Client: The target is a bacterial DUF523 domain-containing protein.

Target sequence: MQALGAEGRALAFCPEVAGGLPTPRPPAERQGERVVTESGLDVTAEFDRGAALALALCQQQDIRFALLKEGSPSCGSGRIYNGRFEGVSLAGEGKTTALLRRHGIAVFSEDQLPELASALALAACGSV

Starting binder: SEREELAELFRAFADDPDDPDGLPAILIRKASASILREFIDRFRAVRESGGSAREAVEELDAQ

Modelled complex:
């Protein structure tokens, strides 16, 4: 079997694109278990598919840490927008974040980089 | 600080209307004390050349 070459220290993955959303795409916000665009289009299935693909990739690559954008309906780690498209956030998680955390993957945002740095330092000390 | 600088770069990529992918999830394969410094250096360089956040992460892999 081929030895995998120099594998990267990090991977880029866009759950929204992987789940079937276009680039560029209209703004979307979470409404309970649904995710809807500003025009009212329900894109929940695309977000759920992207979350599942992110998890599968993390499991395949033994990824235990992720840095995701805060406030996103997919990736928010401590806050998401309130679903009314008014620029107001509330405590909550995006769909990808919730799924990854449920499976033991540590998710941080750009607002939590000290916590990420501490977690990475500890894991480097104890991980193989 | 490094962490504040990385957060500012991260947000700049997230707010870039010309980036077709936006800011992707960054899945960290190998824990390392230096990885955040490397992100800072790479994201700054790629942004100055007009590249994307995906390219910044993937070029880190090439090093």
């Amino acid at each position: 079997m081929q030895a995998l070459g120099a594998e990267g220290r990090a991977l880029a993955f866009c759950p929204e694109v992987a789940g079937g959303l276009p680039t560029p795409r209209p703004p979307a916000e979470r409404q309970g278990e649904r995710v809807v665009t500003e025009s009212g289009l329900d894109v929940t299935a695309e977000f759920d598919r992207g979350a599942a693909l992110a998890l599968a990739l993390c499991q395949q690559q033994d990824i235990r840490f992720a840095l995701l954008k805060e406030g996103s309906p997919s990736c928010g780690s401590g806050r998401i927008y309130n679903g009314r498209f008014e620029g107001v956030s509330l405590a909550g998680e995006g769909k990808t974040t919730a799924l990854l955390r449920r499976h033991g993957i540590a998710v941080f945002s750009e607002d939590q980089l000290p916590e990420l740095a501490s977690a990475l330092a500890l894991a480097a000390c104890g991980s193989v | 600080s490094e962490r504040e600088e990385l957060a500012e770069l991260f947000r700049a990529f997230a707010d870039d209307p010309d980036d077709p992918d936006g800011l992707p999830a960054i899945l960290i394969r190998k824990a390392s004390a230096s990885i955040l410094r490397e992100f800072i250096d790479r994201f700054r360089a790629v942004r100055e050349s007009g590249g994307s956040a995906r390219e910044a992460v993937e070029e880190l892999d090439a090093q």

Consultant: All structures and binding effects here are model predictions, so experiments might show something different.

Client: The first mutant is Phe10Leu/Arg11Leu/Asp61Tyr. In binder helix 1, Phe10 touches target Leu67 and Glu110, and Arg11 pairs with target Asp111. The binder's Asp61 hydrogen-bonds to the target backbone. What happens?

Consultant: Predicted binding is about unchanged, so the start remains the reference. Those contacts fade, but the binder shifts and its Glu2 pairs with target Arg9, perhaps compensating.

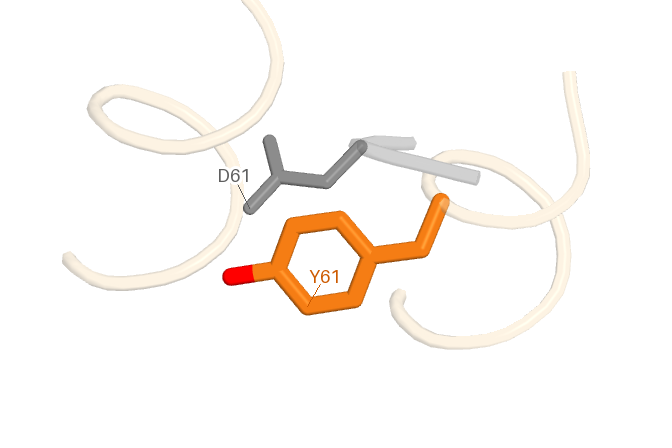
Asp61Tyr, with old side chain gray and new orange; target residues, otherwise blue, are too distant to appear. Here and below, any dashes link polar atoms that lie close in one sampled model; a bond that most other predictions lack is treated as absent in the text.

Client: And Phe10Gln/Asp21His/Arg29Phe? In the binder's loops, Asp21 grazes target Arg25, while Arg29 hydrogen-bonds to target Gly8, Arg9 and Gln61.

Consultant: The calculation strongly disfavors it and finds no reliable placement. Phenylalanine cannot make arginine's side-chain hydrogen bonds, which may contribute.

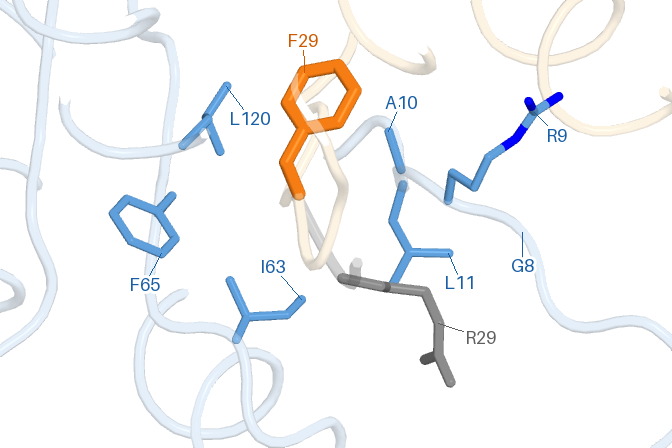
Arg29Phe, overlaid on the reference pose, near target Gly8, Arg9 and Ile63.

Client: What about Leu6Met/Phe10Trp/Ala25Pro/Glu38Ala? Binder Leu6 touches target Leu113, strand residue Ala25 bonds to target Phe13's backbone, and Glu38 pairs with target Arg9.

Consultant: It is predicted to bind much worse, with no clear pose. Proline lacks a backbone NH and could disrupt strand pairing.

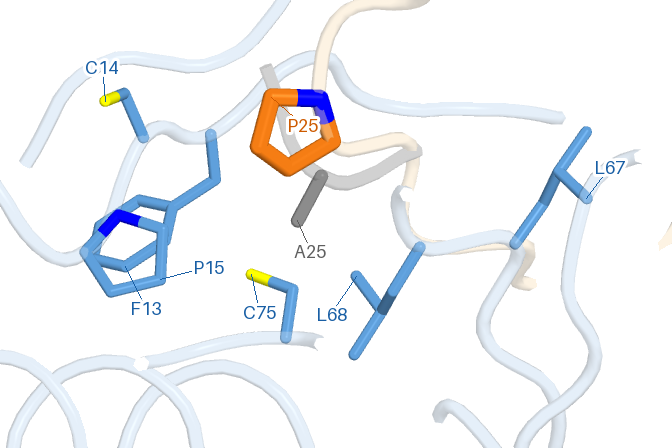
Ala25Pro beside target Phe13 and Leu68.

Client: Next is Ala14Asp/Ile28Trp/Arg29Tyr/Leu60Gln. The binder strand's Ile28 nestles among target Phe65, Leu116 and Leu120; loop residues Ala14 and Leu60 touch target Lys69 and Arg9, respectively.

Consultant: The modelled interaction gets far weaker and its geometry uncertain. Tryptophan may overfill that hydrophobic site, though binder Arg29 is also lost.

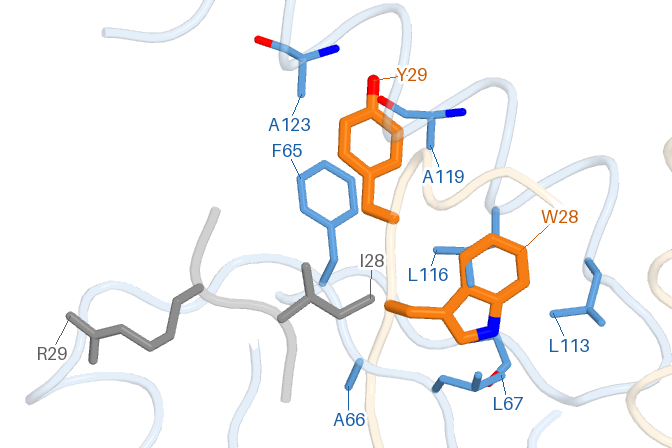
Arg29Tyr/Ile28Trp, overlaid on the reference pose, near target Phe65 and Leu116.

Client: How does Leu23Arg/Ala31Val/Arg54Ala/Gln63Phe fare? The original binder residues meet target Lys69, Leu120, Ala12 and, faintly, Arg9, in that order.

Consultant: The predicted effect is negative, without a dependable pose. Placing arginine near target Lys69 might cause repulsion.

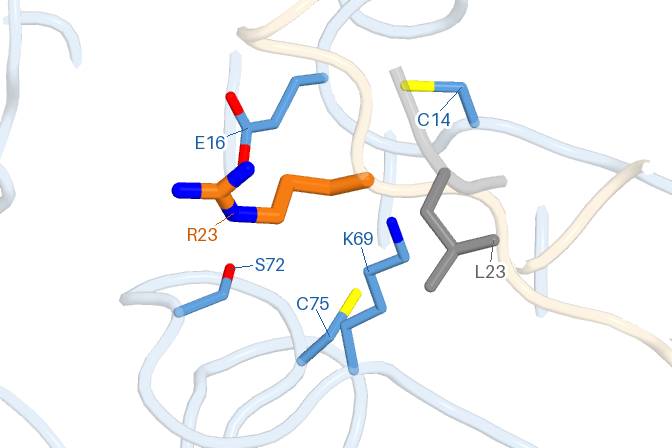
Leu23Arg near target Glu16 and Lys69.

Client: Consider Phe10Tyr/Leu36Val/Phe39Met/Arg54Tyr. In binder helix 2, Leu36 rests on target Ala117 and Leu120, and Phe39 on target Ala10.

Consultant: The calculation sees little difference, and the reference stays. Both tyrosines preserve their predecessors' contacts, binder Val36 keeps only target Ala117, and Met39 hardly reaches the target. These helix positions seem tolerant.

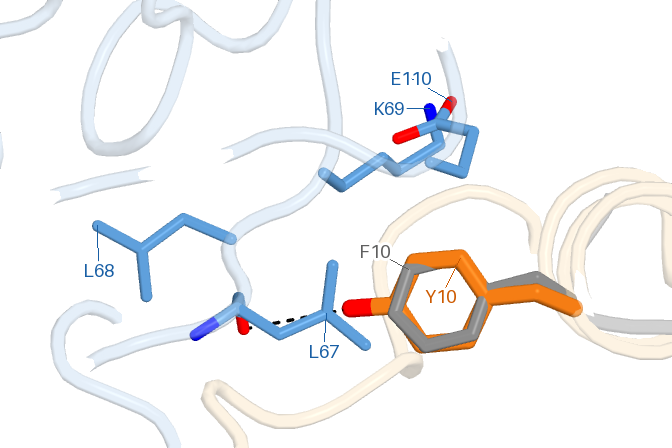
Phe10Tyr with target Leu67 and Glu110.

Client: What of Arg11His/Ala14Arg/Ala25Leu/Leu27Pro? The binder strand's Leu27 bonds to target Leu11's backbone and lies against target Phe13, Leu57, Cys58 and Ile63.

Consultant: Predicted binding drops sharply, leaving the pose unresolved. Proline plausibly spoils both backbone pairing and hydrophobic packing.

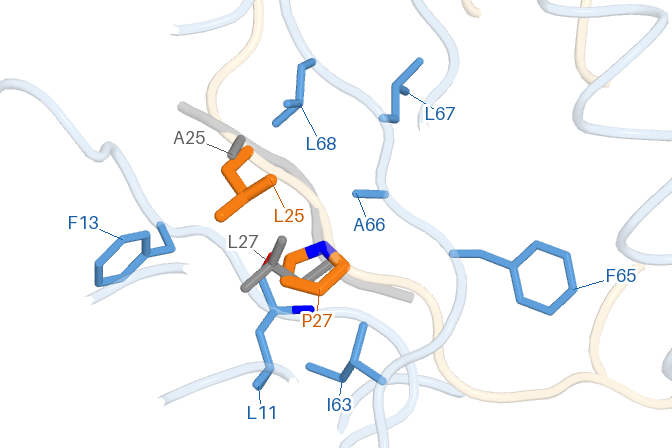
Leu27Pro/Ala25Leu with target Leu11, Phe13 and Ile63.

Client: And Ile26Arg/Arg29Tyr/Ala31Arg/Glu38Gly? The binder strand's Ile26 both touches target Leu67 and bonds to its backbone.

Consultant: It is heavily disfavored by the calculation, with no trustworthy arrangement. Two charged arginines replace residues that faced target leucines, a likely burden.

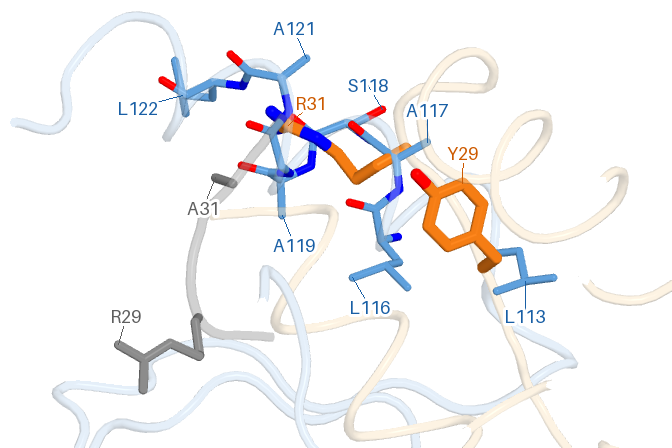
Arg29Tyr/Ala31Arg, overlaid on the reference pose, near target Leu116 and Leu120.

Client: Ile26Gly/Leu27Gly/Ala31Leu/Asp61Tyr includes the binder strand residues facing target Leu67 and Phe13. What follows?

Consultant: A much weaker modelled interaction, with no settled pose. Glycines remove hydrophobic side chains and probably make the strand too flexible.

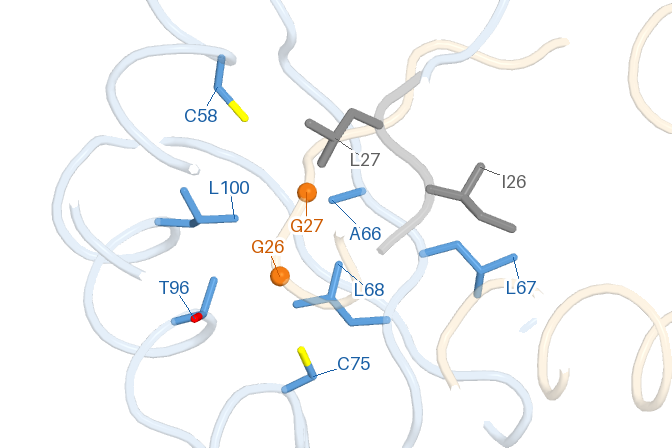
Leu27Gly/Ile26Gly, overlaid on the reference pose, near target Cys58 and Leu67.

Client: Take Phe10Trp/Arg11Gln/Pro24Met/Glu38Asp. Pro24 opens the binder strand against target Ala12, while binder Arg11 and Glu38 form salt bridges.

Consultant: The predicted effect is strongly negative, and the new contacts are uncertain. Tryptophan's bulk or disturbed salt bridges could matter, but no edit is isolated.

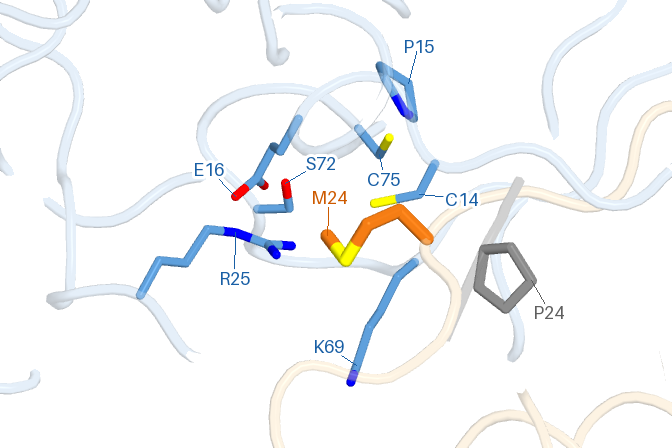
Pro24Met near target Cys14, Lys69 and Cys75.

Client: How about Asp21Ile/Ile26Val/Glu38Tyr, at binder positions facing target Arg25, Leu67 and Arg9?

Consultant: It is predicted to bind far worse and cannot be placed reliably. Every mutant replacing binder Glu38 has suffered, hinting that its salt bridge matters, though other edits always accompany it.

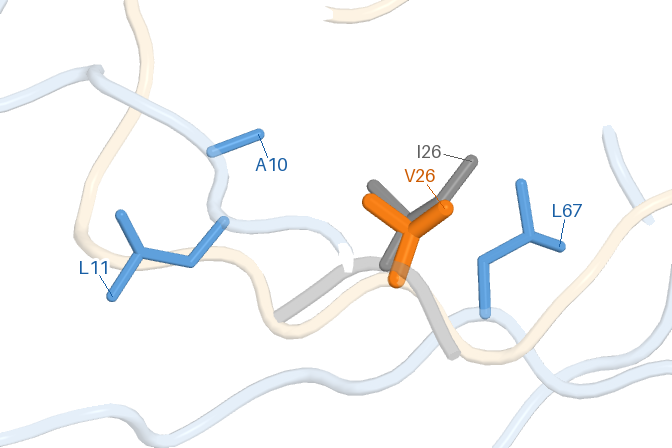
Ile26Val with target Ala10, Leu11 and Leu67.

Client: And Arg3Tyr/Phe10Ser/Ala25Thr/Leu60Val? Arg3, in binder helix 1, touches target Pro114, and binder Ala25 touches target Leu68.

Consultant: The calculation disfavors it greatly, offering no firm pose. Serine may supply too little packing at position 10, or branched threonine may crowd the strand.

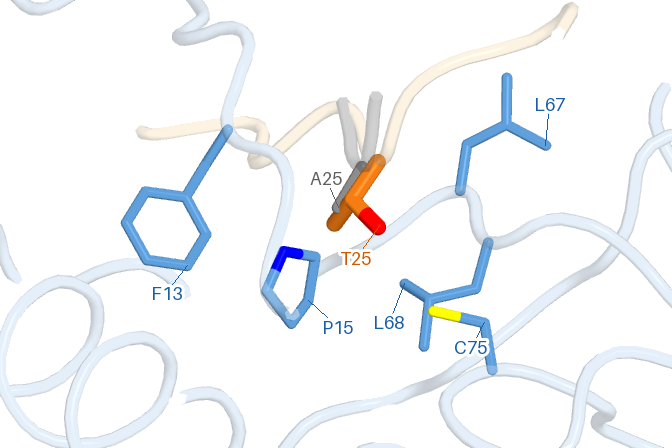
Ala25Thr beside target Phe13 and Leu68.

Client: What does Arg3Met/Asp21Thr/Leu36Phe do? These binder positions face target Pro114, Arg25 and Ala117, respectively.

Consultant: The predicted effect is neutral, so the start is still the reference. Binder Met3 and Phe36 reach target Leu113, and Thr21 settles against target Arg25. Added contact alone apparently isn't enough.

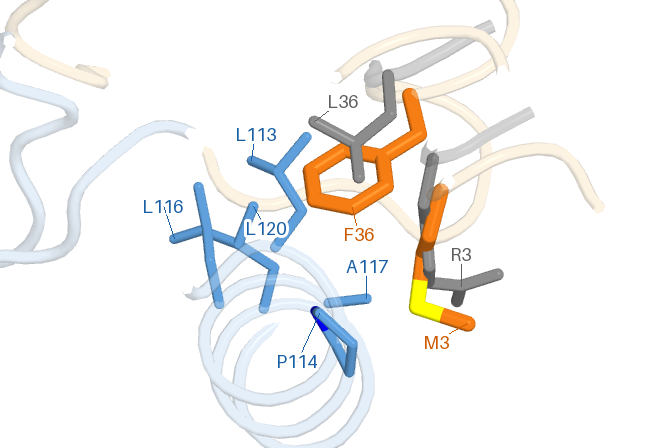
Leu36Phe/Arg3Met with target Leu113, Pro114 and Ala117.

Client: Next is Arg3Tyr/Leu23Phe/Pro24Leu/Lys30Glu. The old binder residues contact target Pro114, Lys69, Ala12 and the Arg9 backbone, respectively.

Consultant: The modelled interaction gets much stronger, and this becomes the reference. Binder Leu24 makes backbone hydrogen bonds with target Phe13 and Lys69 and fits against target Cys14, Glu16 and Cys75. Binder Phe23 covers target Ala12 and Phe13, Tyr3 spans target Leu113, Pro114 and Ala117, and Glu30 touches target Arg9.

Replacing proline frees a backbone NH, plausibly extending the strand pairing. Yet Pro24Met and Arg3Tyr each appear in disfavored mutants, so the side chain or accompanying edits seem to matter too.

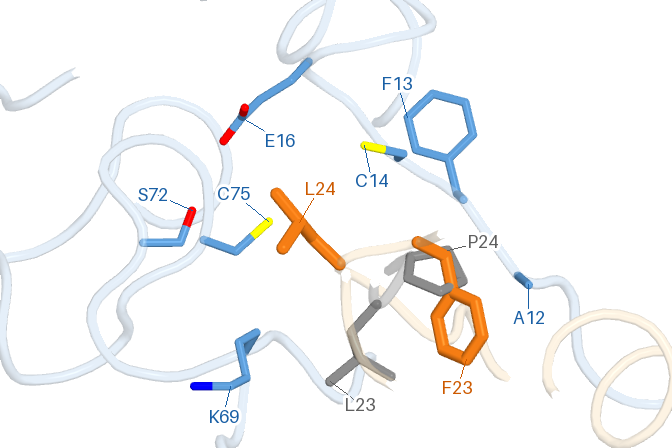
Pro24Leu/Leu23Phe with target Phe13, Cys14, Lys69 and Cys75.

Client: From there, what about Ala31Gly/Ser32Asp/Asp61Arg? In the binder's loops, Ala31 now touches target Ala123, Ser32 skims target Leu120, and Asp61 has no stable partner.

Consultant: It is predicted to bind better and is carried forward as the reference. Binder Arg61 lies against target Glu7, where positive charge may suit, while Gly31 and Asp32 scarcely engage. Binder Pro17 and Arg29 gain hydrogen bonds to the backbones of target Arg25 and Gly5, so the benefit could be partly indirect.

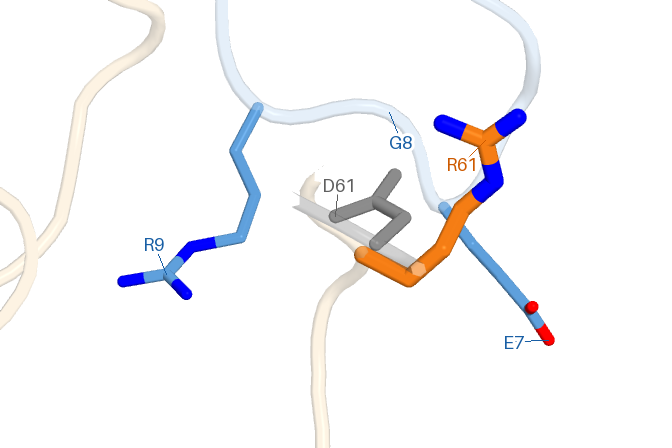
Asp61Arg with target Glu7, Gly8 and Arg9.

Client: And Tyr3Leu/Leu24Arg/Arg29Thr/Glu58Arg? Binder Tyr3 and Leu24 hold the contacts just described, Arg29 bonds along the target's N-terminal loop, and Glu58, in helix 3, bonds to target Ala12's backbone.

Consultant: The predicted effect is large and negative. Binder Leu3 and Arg58 disengage, and Thr29 retains only its backbone-to-backbone hydrogen bond and some packing. Binder Arg24 keeps its backbone bonds but approaches the like-charged target Arg25. Lost contacts and repulsion probably add up.

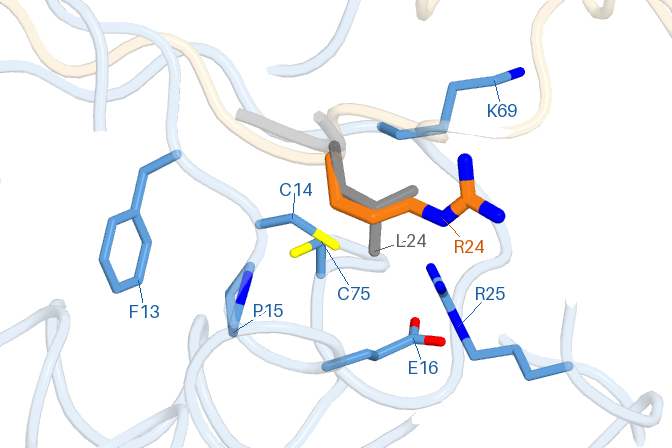
Leu24Arg with target Cys14, Arg25 and Lys69.

Client: What about Leu9Phe/Pro17Ala/Ala33Pro? Binder Leu9, in helix 1, has no lasting contact; loop residue Pro17 bonds to target Arg25; and Ala33, in helix 2, touches target Ala117.

Consultant: The modelled interaction gets far weaker. Binder Pro33 adds contacts with target Leu120 and Ala121, but Ala17 lacks the backbone bond, Arg29 releases target Leu4 and Gly5, and Glu30 loses a salt bridge to target Arg64. Pro17 may have held its loop in a useful shape.

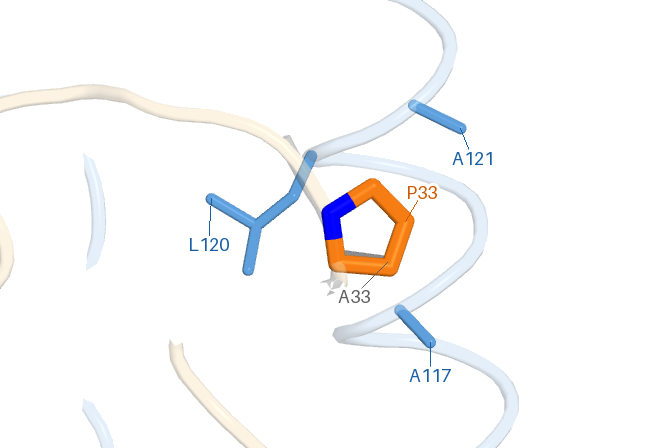
Ala33Pro with target Ala117, Leu120 and Ala121.

Client: Which design comes out best overall?

Consultant: The one carrying Arg3Tyr/Leu23Phe/Pro24Leu/Lys30Glu and Ala31Gly/Ser32Asp/Asp61Arg, predicted to bind far better than the start.

Final binder: SEYEELAELFRAFADDPDDPDGFLAILIREGDASILREFIDRFRAVRESGGSAREAVEELRAQ

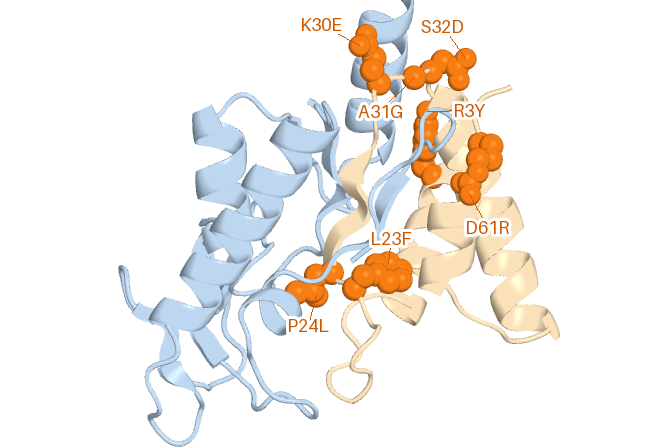
The final complex, target pale blue and binder pale orange, with side chains changed from the start as orange spheres.

Client: So what does this target want from a binder?

Consultant: The predictions favor a binder strand at positions 24 to 28 that pairs with target backbone on both sides. It carries leucine at 24 and 27, isoleucine at 26 and 28, and small alanine at 25. Around it, they favor aromatics at 3 and 23, a hydrophobic side chain such as phenylalanine at 10, and proline at 17. Binder Arg29 supplies hydrogen bonds to the target's N-terminal loop, Glu38 complements target Arg9, and Arg61 meets target Glu7.

They argue against proline, glycine or arginine within the strand, and against replacing binder Arg29 or Glu38. Because the edits come in groups, each single-position preference remains an inference.